Side-chain substitutions in a minibinder against an archaeal Roadblock/LAMTOR2 protein

The target was a Roadblock/LAMTOR2 domain-containing protein from Archaea, possibly a single domain of it, and the binder was a 73-residue helical minibinder. All structures and binding changes described here were predicted by computation, and none was observed in an experiment.

Target sequence: MATGKATFQGRQQGINMADVASIEEVLTGLEEYPGVSEAVLVSRSGMHIAGNVPKGAHAETYVAMFAILLGAAETAISELKEKLDTVVINLERSRVMIVNNGPKALFVLRVTPDIDFNGLGDKLGEISQKLEGFL

Starting design: NVDPSLNREELDEAEDIASIFISIFQALIEALEEIIKKKGSTPQLDKHLTKAKNAKAVAKREKKIAQELKKLQ

Predicted structure:
Amino acid sequence: MATGKATFQGRQQGINMADVASIEEVLTGLEEYPGVSEAVLVSRSGMHIAGNVPKGAHAETYVAMFAILLGAAETAISELKEKLDTVVINLERSRVMIVNNGPKALFVLRVTPDIDFNGLGDKLGEISQKLEGFL
Amino acid sequence: NVDPSLNREELDEAEDIASIFISIFQALIEALEEIIKKKGSTPQLDKHLTKAKNAKAVAKREKKIAQELKKLQ
Repeated sequence: MATGKATFQGRQQGINMADVASIEEVLTGLEEYPGVSEAVLVSRSGMHIAGNVPKGAHAETYVAMFAILLGAAETAISELKEKLDTVVINLERSRVMIVNNGPKALFVLRVTPDIDFNGLGDKLGEISQKLEGFL
Repeated sequence: NVDPSLNREELDEAEDIASIFISIFQALIEALEEIIKKKGSTPQLDKHLTKAKNAKAVAKREKKIAQELKKLQ
């Protein structure tokens, strides 16, 4: 069985072991938010920083697919003189959301379709503030 | 890469995720091709189109693997 928990595979952009443990602790609060199934923090370069992927996914592949999507989408959107903020992917029984968390990282979430978007947005803002000093 | 030790529920999730990625990358390919048709290509657009096509191919392979593994359950 592949583990449900992806691990940080090295130091990236000044993130150290103590910071990773703190980031994982902060993400636990997001993972426990009602309606959130999985939450991962991904670098803008497409590297997994912290958090768990869906059990049916291989962590490196899952993150790499979103990095490819984001790079291409941002290039396409830049042709319209716009910046990409959030991507929402509607699955049969869930949603996957890619949400900005500053200049260095992004959240990738899998959530229930009936999740409270306003409440989730407030929670993501809280989590983002807690992560500010680490990223 | 689909993990062969996954149970049926996990394989269903893997198949669903792969199917969504196939659809996403197909839509992205079409959007990029339309931009290229209207404005001409650039090295960056060509690079991203190639990556999107490769990602779609990987997702198709992952979906097939999940389907085949479910038959062994």

The starting design laid its first helix along a largely nonpolar helical face of the target. At the centre, binder F21, I24, F25 and L28 covered target M65, F66, I68, L69, A72 and I89, with binder I20 against target L91. At one end, binder E10, A14 and I17 met the target loop from P54 to G56, and binder E13 formed a salt bridge with target R110. At the other, binder I35 rested on target A76, and binder K39 hydrogen-bonded to the backbone of target E79. From the binder's second helix, V58 touched target M65, while H48 lay over target G71, A72 and T75.

1. The variant with F to I at position 21 was built from the starting design and was predicted to be the weaker binder. The phenylalanine had packed against target M65 and F66, whereas with isoleucine the binder could not be placed reliably. A smaller, branched side chain probably could not replace the broad ring against these methionine and aromatic surfaces. F21 was kept.

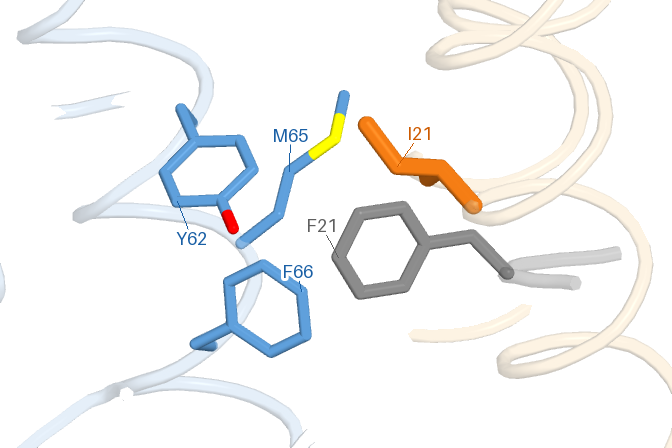
F to I at position 21, with the old side chain in gray, the new one in orange and target Y62, M65 and F66 in blue. These views use one predicted model apiece and draw its polar contacts as dashes; the text goes by what most predictions agree on, which may be fewer bonds.

2. Together, K to R at position 39 and H to K at position 48 rendered the binder less sticky in the model. K39 had bonded to the backbone of target E79, and H48 had combined its packing with a hydrogen bond to target T75. No dependable binding arrangement emerged for the variant. Neither substitution could be blamed separately, and both were dropped.

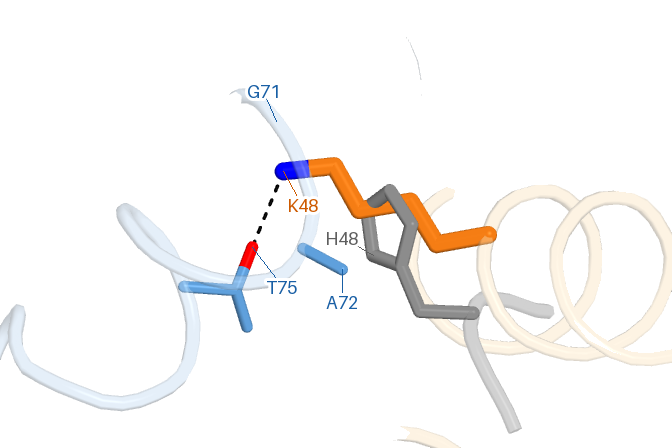
H to K at position 48, with target G71, A72 and T75.

3. The substitution S to M at position 5 was neutral for predicted binding. Neither residue made a lasting contact from this binder loop, so the added nonpolar surface apparently had nothing to cover. Serine stayed.

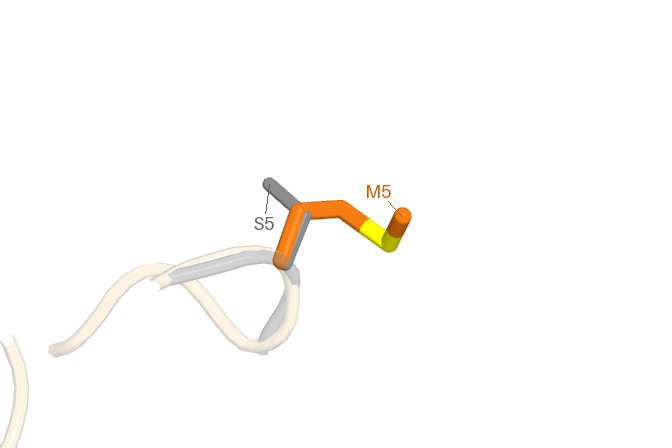
S to M at position 5, with the old binder laid onto the new pose and no target residue near enough to draw.

4. The model suggested that K to L at position 51 left affinity higher than before. Both side chains, on the second helix, only grazed target I68, but elsewhere binder L28 gained packing against target A73, and binder I35 against target E79. Removing a charge beside a nonpolar patch may have let the helices settle more closely. This variant became the best design so far.

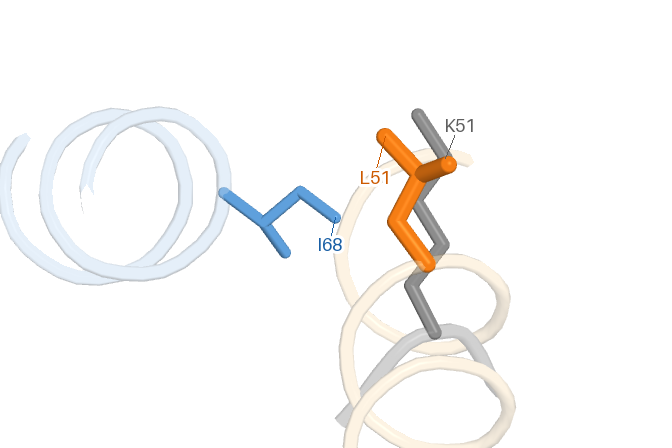
K to L at position 51, with target I68.

5. Built on that design, the variant with D to E at position 12 and A to V at position 31 was predicted to be the stronger binder. Position 12 had no stable target contact before or after, while V31 just reached target A76, which alanine had not. The extra nonpolar bulk was a plausible contributor, although this step did not separate the two substitutions. Both were carried forward.

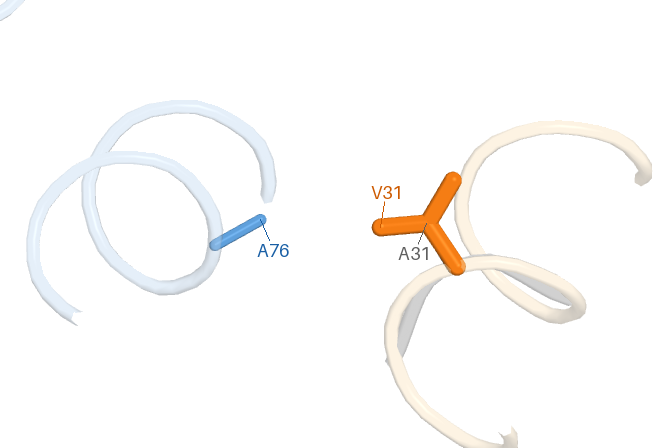
A to V at position 31, with target A76.

6. Changing H to Q at position 48 made the modelled binder no more or less sticky. Glutamine covered the same target residues, G71, A72 and T75, but hydrogen-bonded to the backbone of A72 instead of to T75. Binder Q44 picked up a bond to target T75, and binder L32 lost its packing on target A76. These exchanges seemed to balance, and histidine was retained.

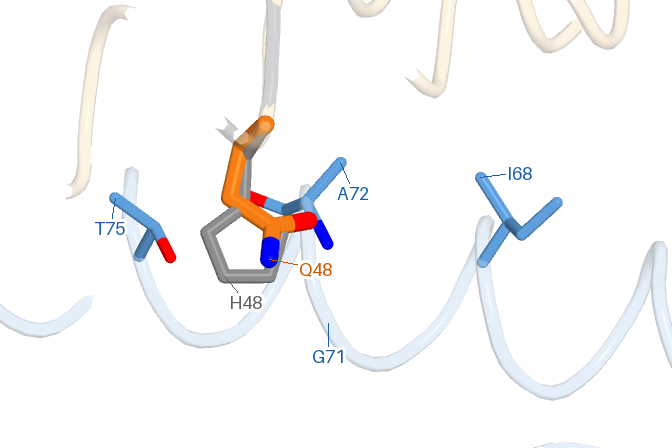
H to Q at position 48, with target I68, G71, A72 and T75.

7. The substitution L to V at position 28 was a downgrade to predicted binding. Leucine had sat against target L69 and A73, whereas valine only brushed L69 and A72. It was probably too short to fill the space above the target's small alanines, and a new contact between binder F21 and target Y62 did not compensate. L28 remained.

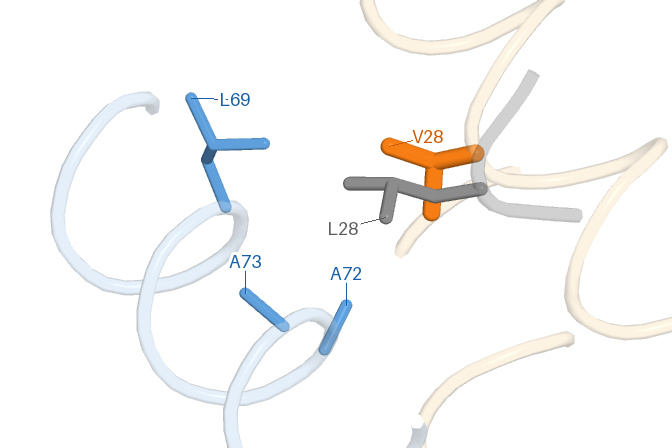
L to V at position 28, with target L69, A72 and A73.

8. The model suggested that F to E at position 25 left affinity far lower than before. The ring had lain among target M65, I68 and L69, and the glutamate variant found no convincing placement. The likely cause was the loss of nonpolar packing, together with the cost of burying a charge among side chains unable to pair with it. The substitution was discarded.

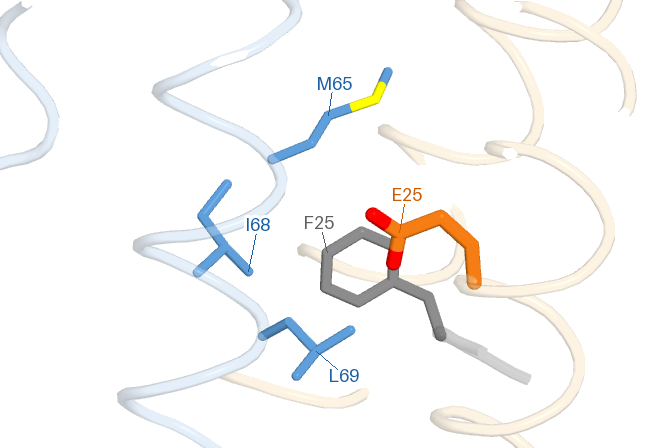
F to E at position 25, with target M65, I68 and L69.

9. The variant with E to S at position 13 was computed to bind about as strongly as the best design so far. The salt bridge to target R110 gave way to a hydrogen bond with the backbone of target K55, and binder F21 gained contact with target Y62. The charge pair therefore appeared replaceable, though E13 stayed.

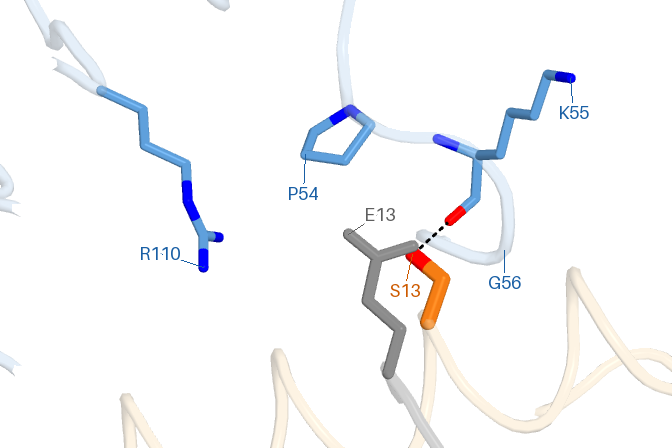
E to S at position 13, with target P54, K55, G56 and R110.

10. Combining L to V at position 28 with A to L at position 55 rendered the binder far less sticky in the prediction. L28 had packed against target L69 and A73, and A55, on the second helix, against target I68. The variant could not be positioned with confidence. Since V28 alone had cost less in step 7, L55 probably added to the damage. Neither was kept.

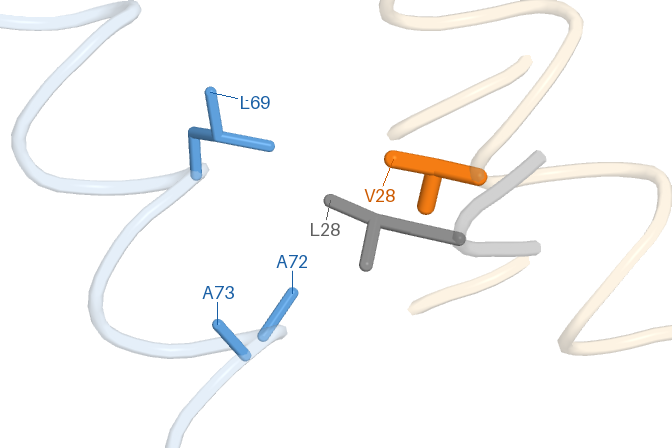
L to V at position 28, with target L69, A72 and A73.

11. Exchanging I to L at position 35 amounted to a downgrade in computed binding. Leucine still met target A76 and E79, but neighbouring binder L32 lost its contact with target A76. As the two side chains are the same size, the position of the branch seemed to matter. Isoleucine was retained.

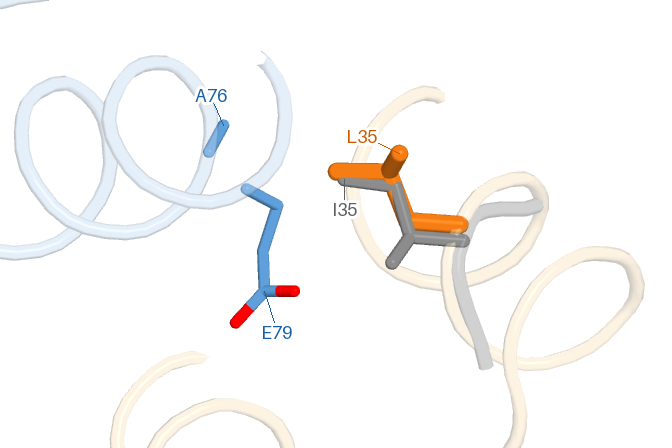
I to L at position 35, with target A76 and E79.

12. The model suggested that D to N at position 16 left affinity about where it was. Neither side chain engaged the target steadily from this site on the first helix, so its charge appeared to matter little. The design was unchanged.

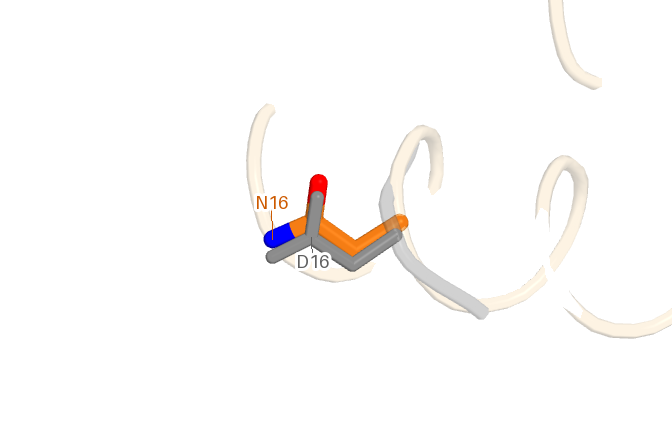
D to N at position 16, with no target residue near enough to draw.

13. The variant with A to L at position 55 alone was predicted to be a far weaker binder than the best design so far. Alanine had fitted against target I68, and with leucine no trustworthy complex was obtained. This substitution was thus sufficient for a large loss like that in step 10, probably because the site had room for little more than a methyl group. A55 stayed.

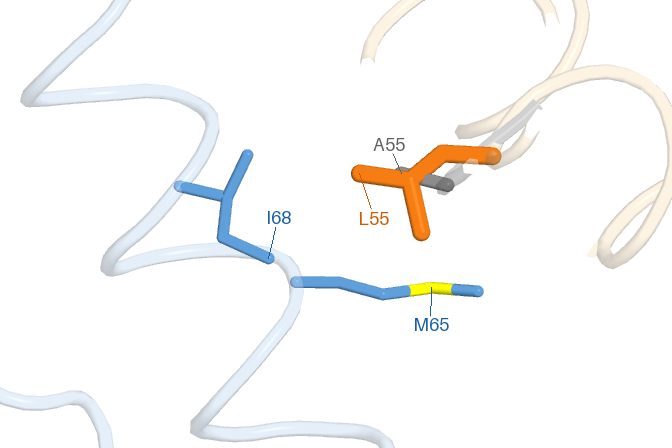
A to L at position 55, with target M65 and I68.

14. Changing I to V at position 35 made the modelled binder far less sticky. Valine kept the contact with target E79 but no longer packed against A76, and binder K39 lost a salt bridge it had been making with target E79. Taken with step 11, this suggested that the site needed both the reach and the shape of isoleucine, which was kept.

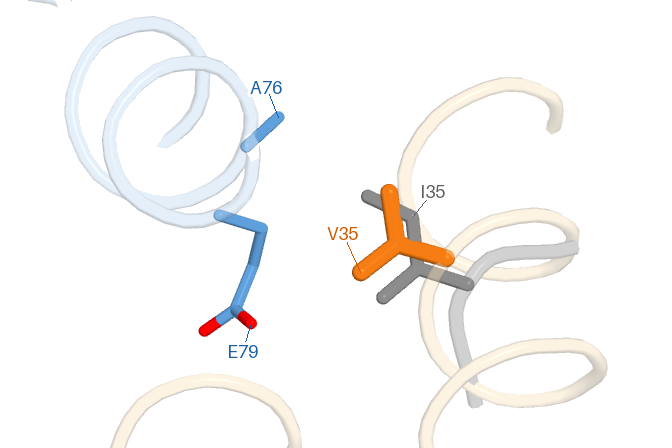
I to V at position 35, with target A76 and E79.

15. The substitution I to V at position 24 was an upgrade to predicted binding. Valine preserved the packing against target L69 and I89, while binder F21 gained target Y62. Binder E13 traded its salt bridge with target R110 for packing and a backbone hydrogen bond at target G56. The smaller side chain may have allowed the first helix to seat better. This variant became the best design so far.

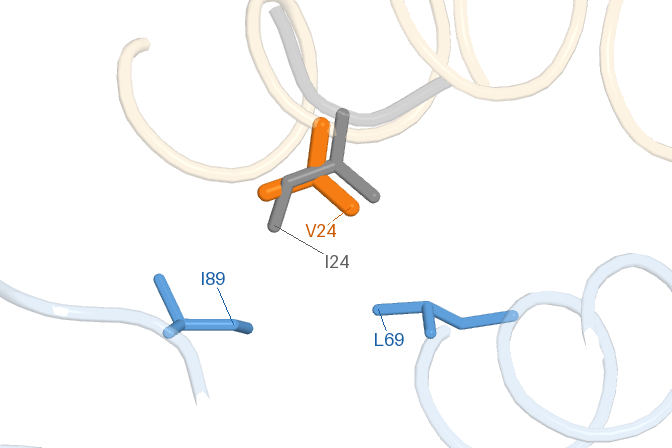
I to V at position 24, with target L69 and I89.

16. The model suggested that V to I at position 2, together with V to Y at position 58, left affinity lower than before. Position 2, in a loop, had no persistent target contact with either residue. Tyrosine kept valine's contact with target M65 and added T61, so the contacts did not explain the loss. Crowding by the ring was possible, but the substitutions were not tested apart. Both were dropped.

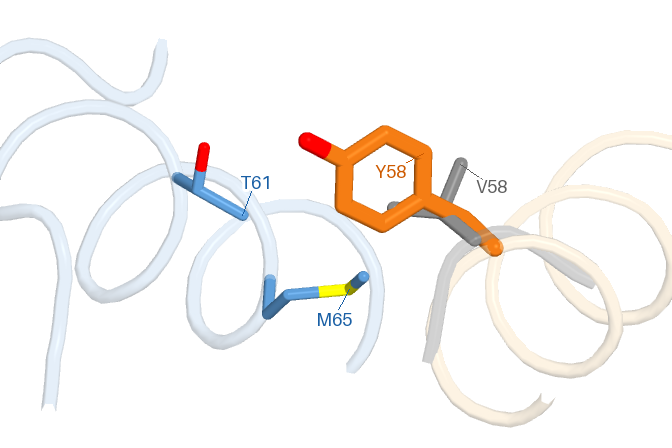
V to Y at position 58, with target T61 and M65.

17. The variant with A to S at position 52 was predicted to be neither stronger nor weaker than the best design so far. Alanine had lightly touched target I68 from the second helix, and serine skimmed both I68 and A72. So marginal a site apparently tolerated a hydroxyl without profiting from it. Alanine remained.

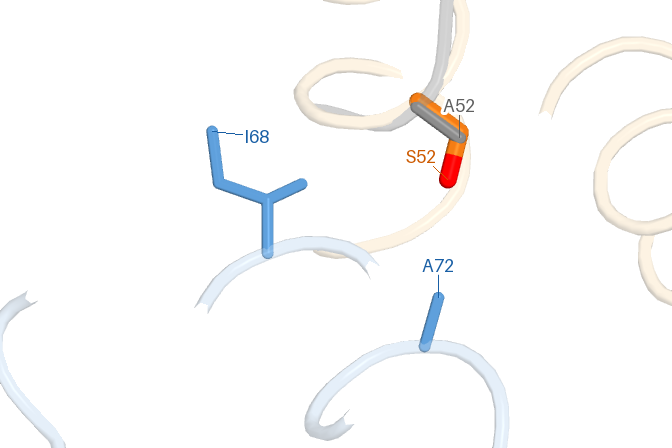
A to S at position 52, with target I68 and A72.

18. Tried on the design now carrying V24, H to Q at position 48 rendered the binder no more or less sticky in the model. As in step 6, glutamine packed against target G71, A72 and T75 and bonded to the backbone of A72, while binder Q44 took over the hydrogen bond to target T75. Histidine was kept.

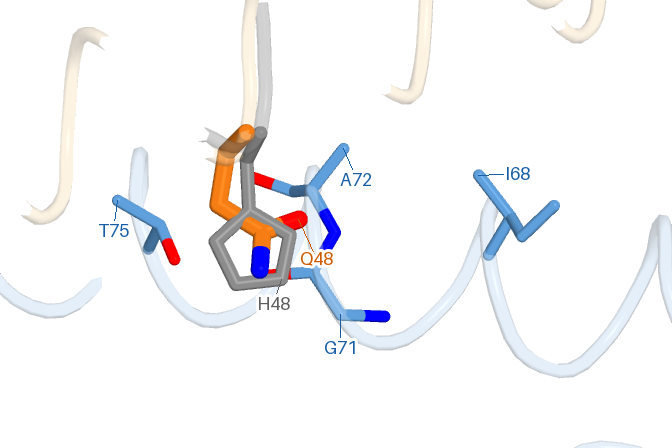
H to Q at position 48, with target I68, G71, A72 and T75.

The best design overall came from step 15 and was predicted to bind far better than the start. It carried D to E at position 12, I to V at position 24, A to V at position 31 and K to L at position 51.

Final design: NVDPSLNREELEEAEDIASIFISVFQALIEVLEEIIKKKGSTPQLDKHLTLAKNAKAVAKREKKIAQELKKLQ

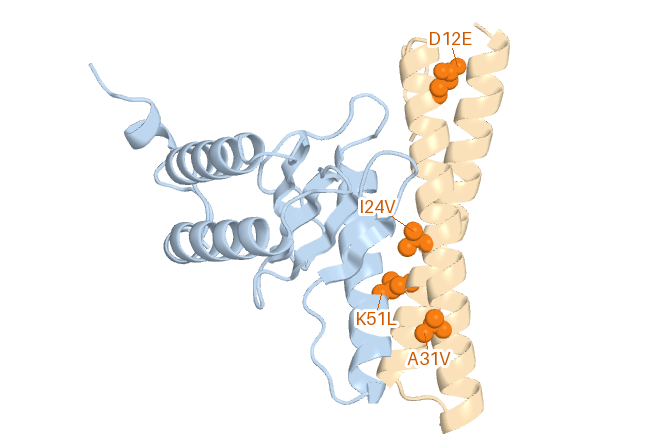
The whole final complex, with the target in pale blue, the binder in pale orange and the side chains that differ from the start as orange spheres.

For this target, the predictions favored closely fitted nonpolar side chains along the helical face from M65 to A76. On the binder's first helix, that meant aromatic rings at positions 21 and 25, the reach of leucine at 28 and the shape of isoleucine at 35, with valine preferred to isoleucine at 24. Valine at 31 was favored in company with glutamate at 12. On the second helix, the predictions favored a small residue at 55 and leucine over lysine at 51, and accepted either histidine or glutamine at 48, where both could pack and hydrogen-bond.

The substitutions tried at binder positions 5, 13, 16 and 52 made little predicted difference, and the salt bridge to target R110 appeared dispensable. The paired substitutions at 39 and 48, and at 2 and 58, were disfavored. The predictions weighed most heavily against a negative charge at 25, added bulk at 55 and a shortened side chain at 35.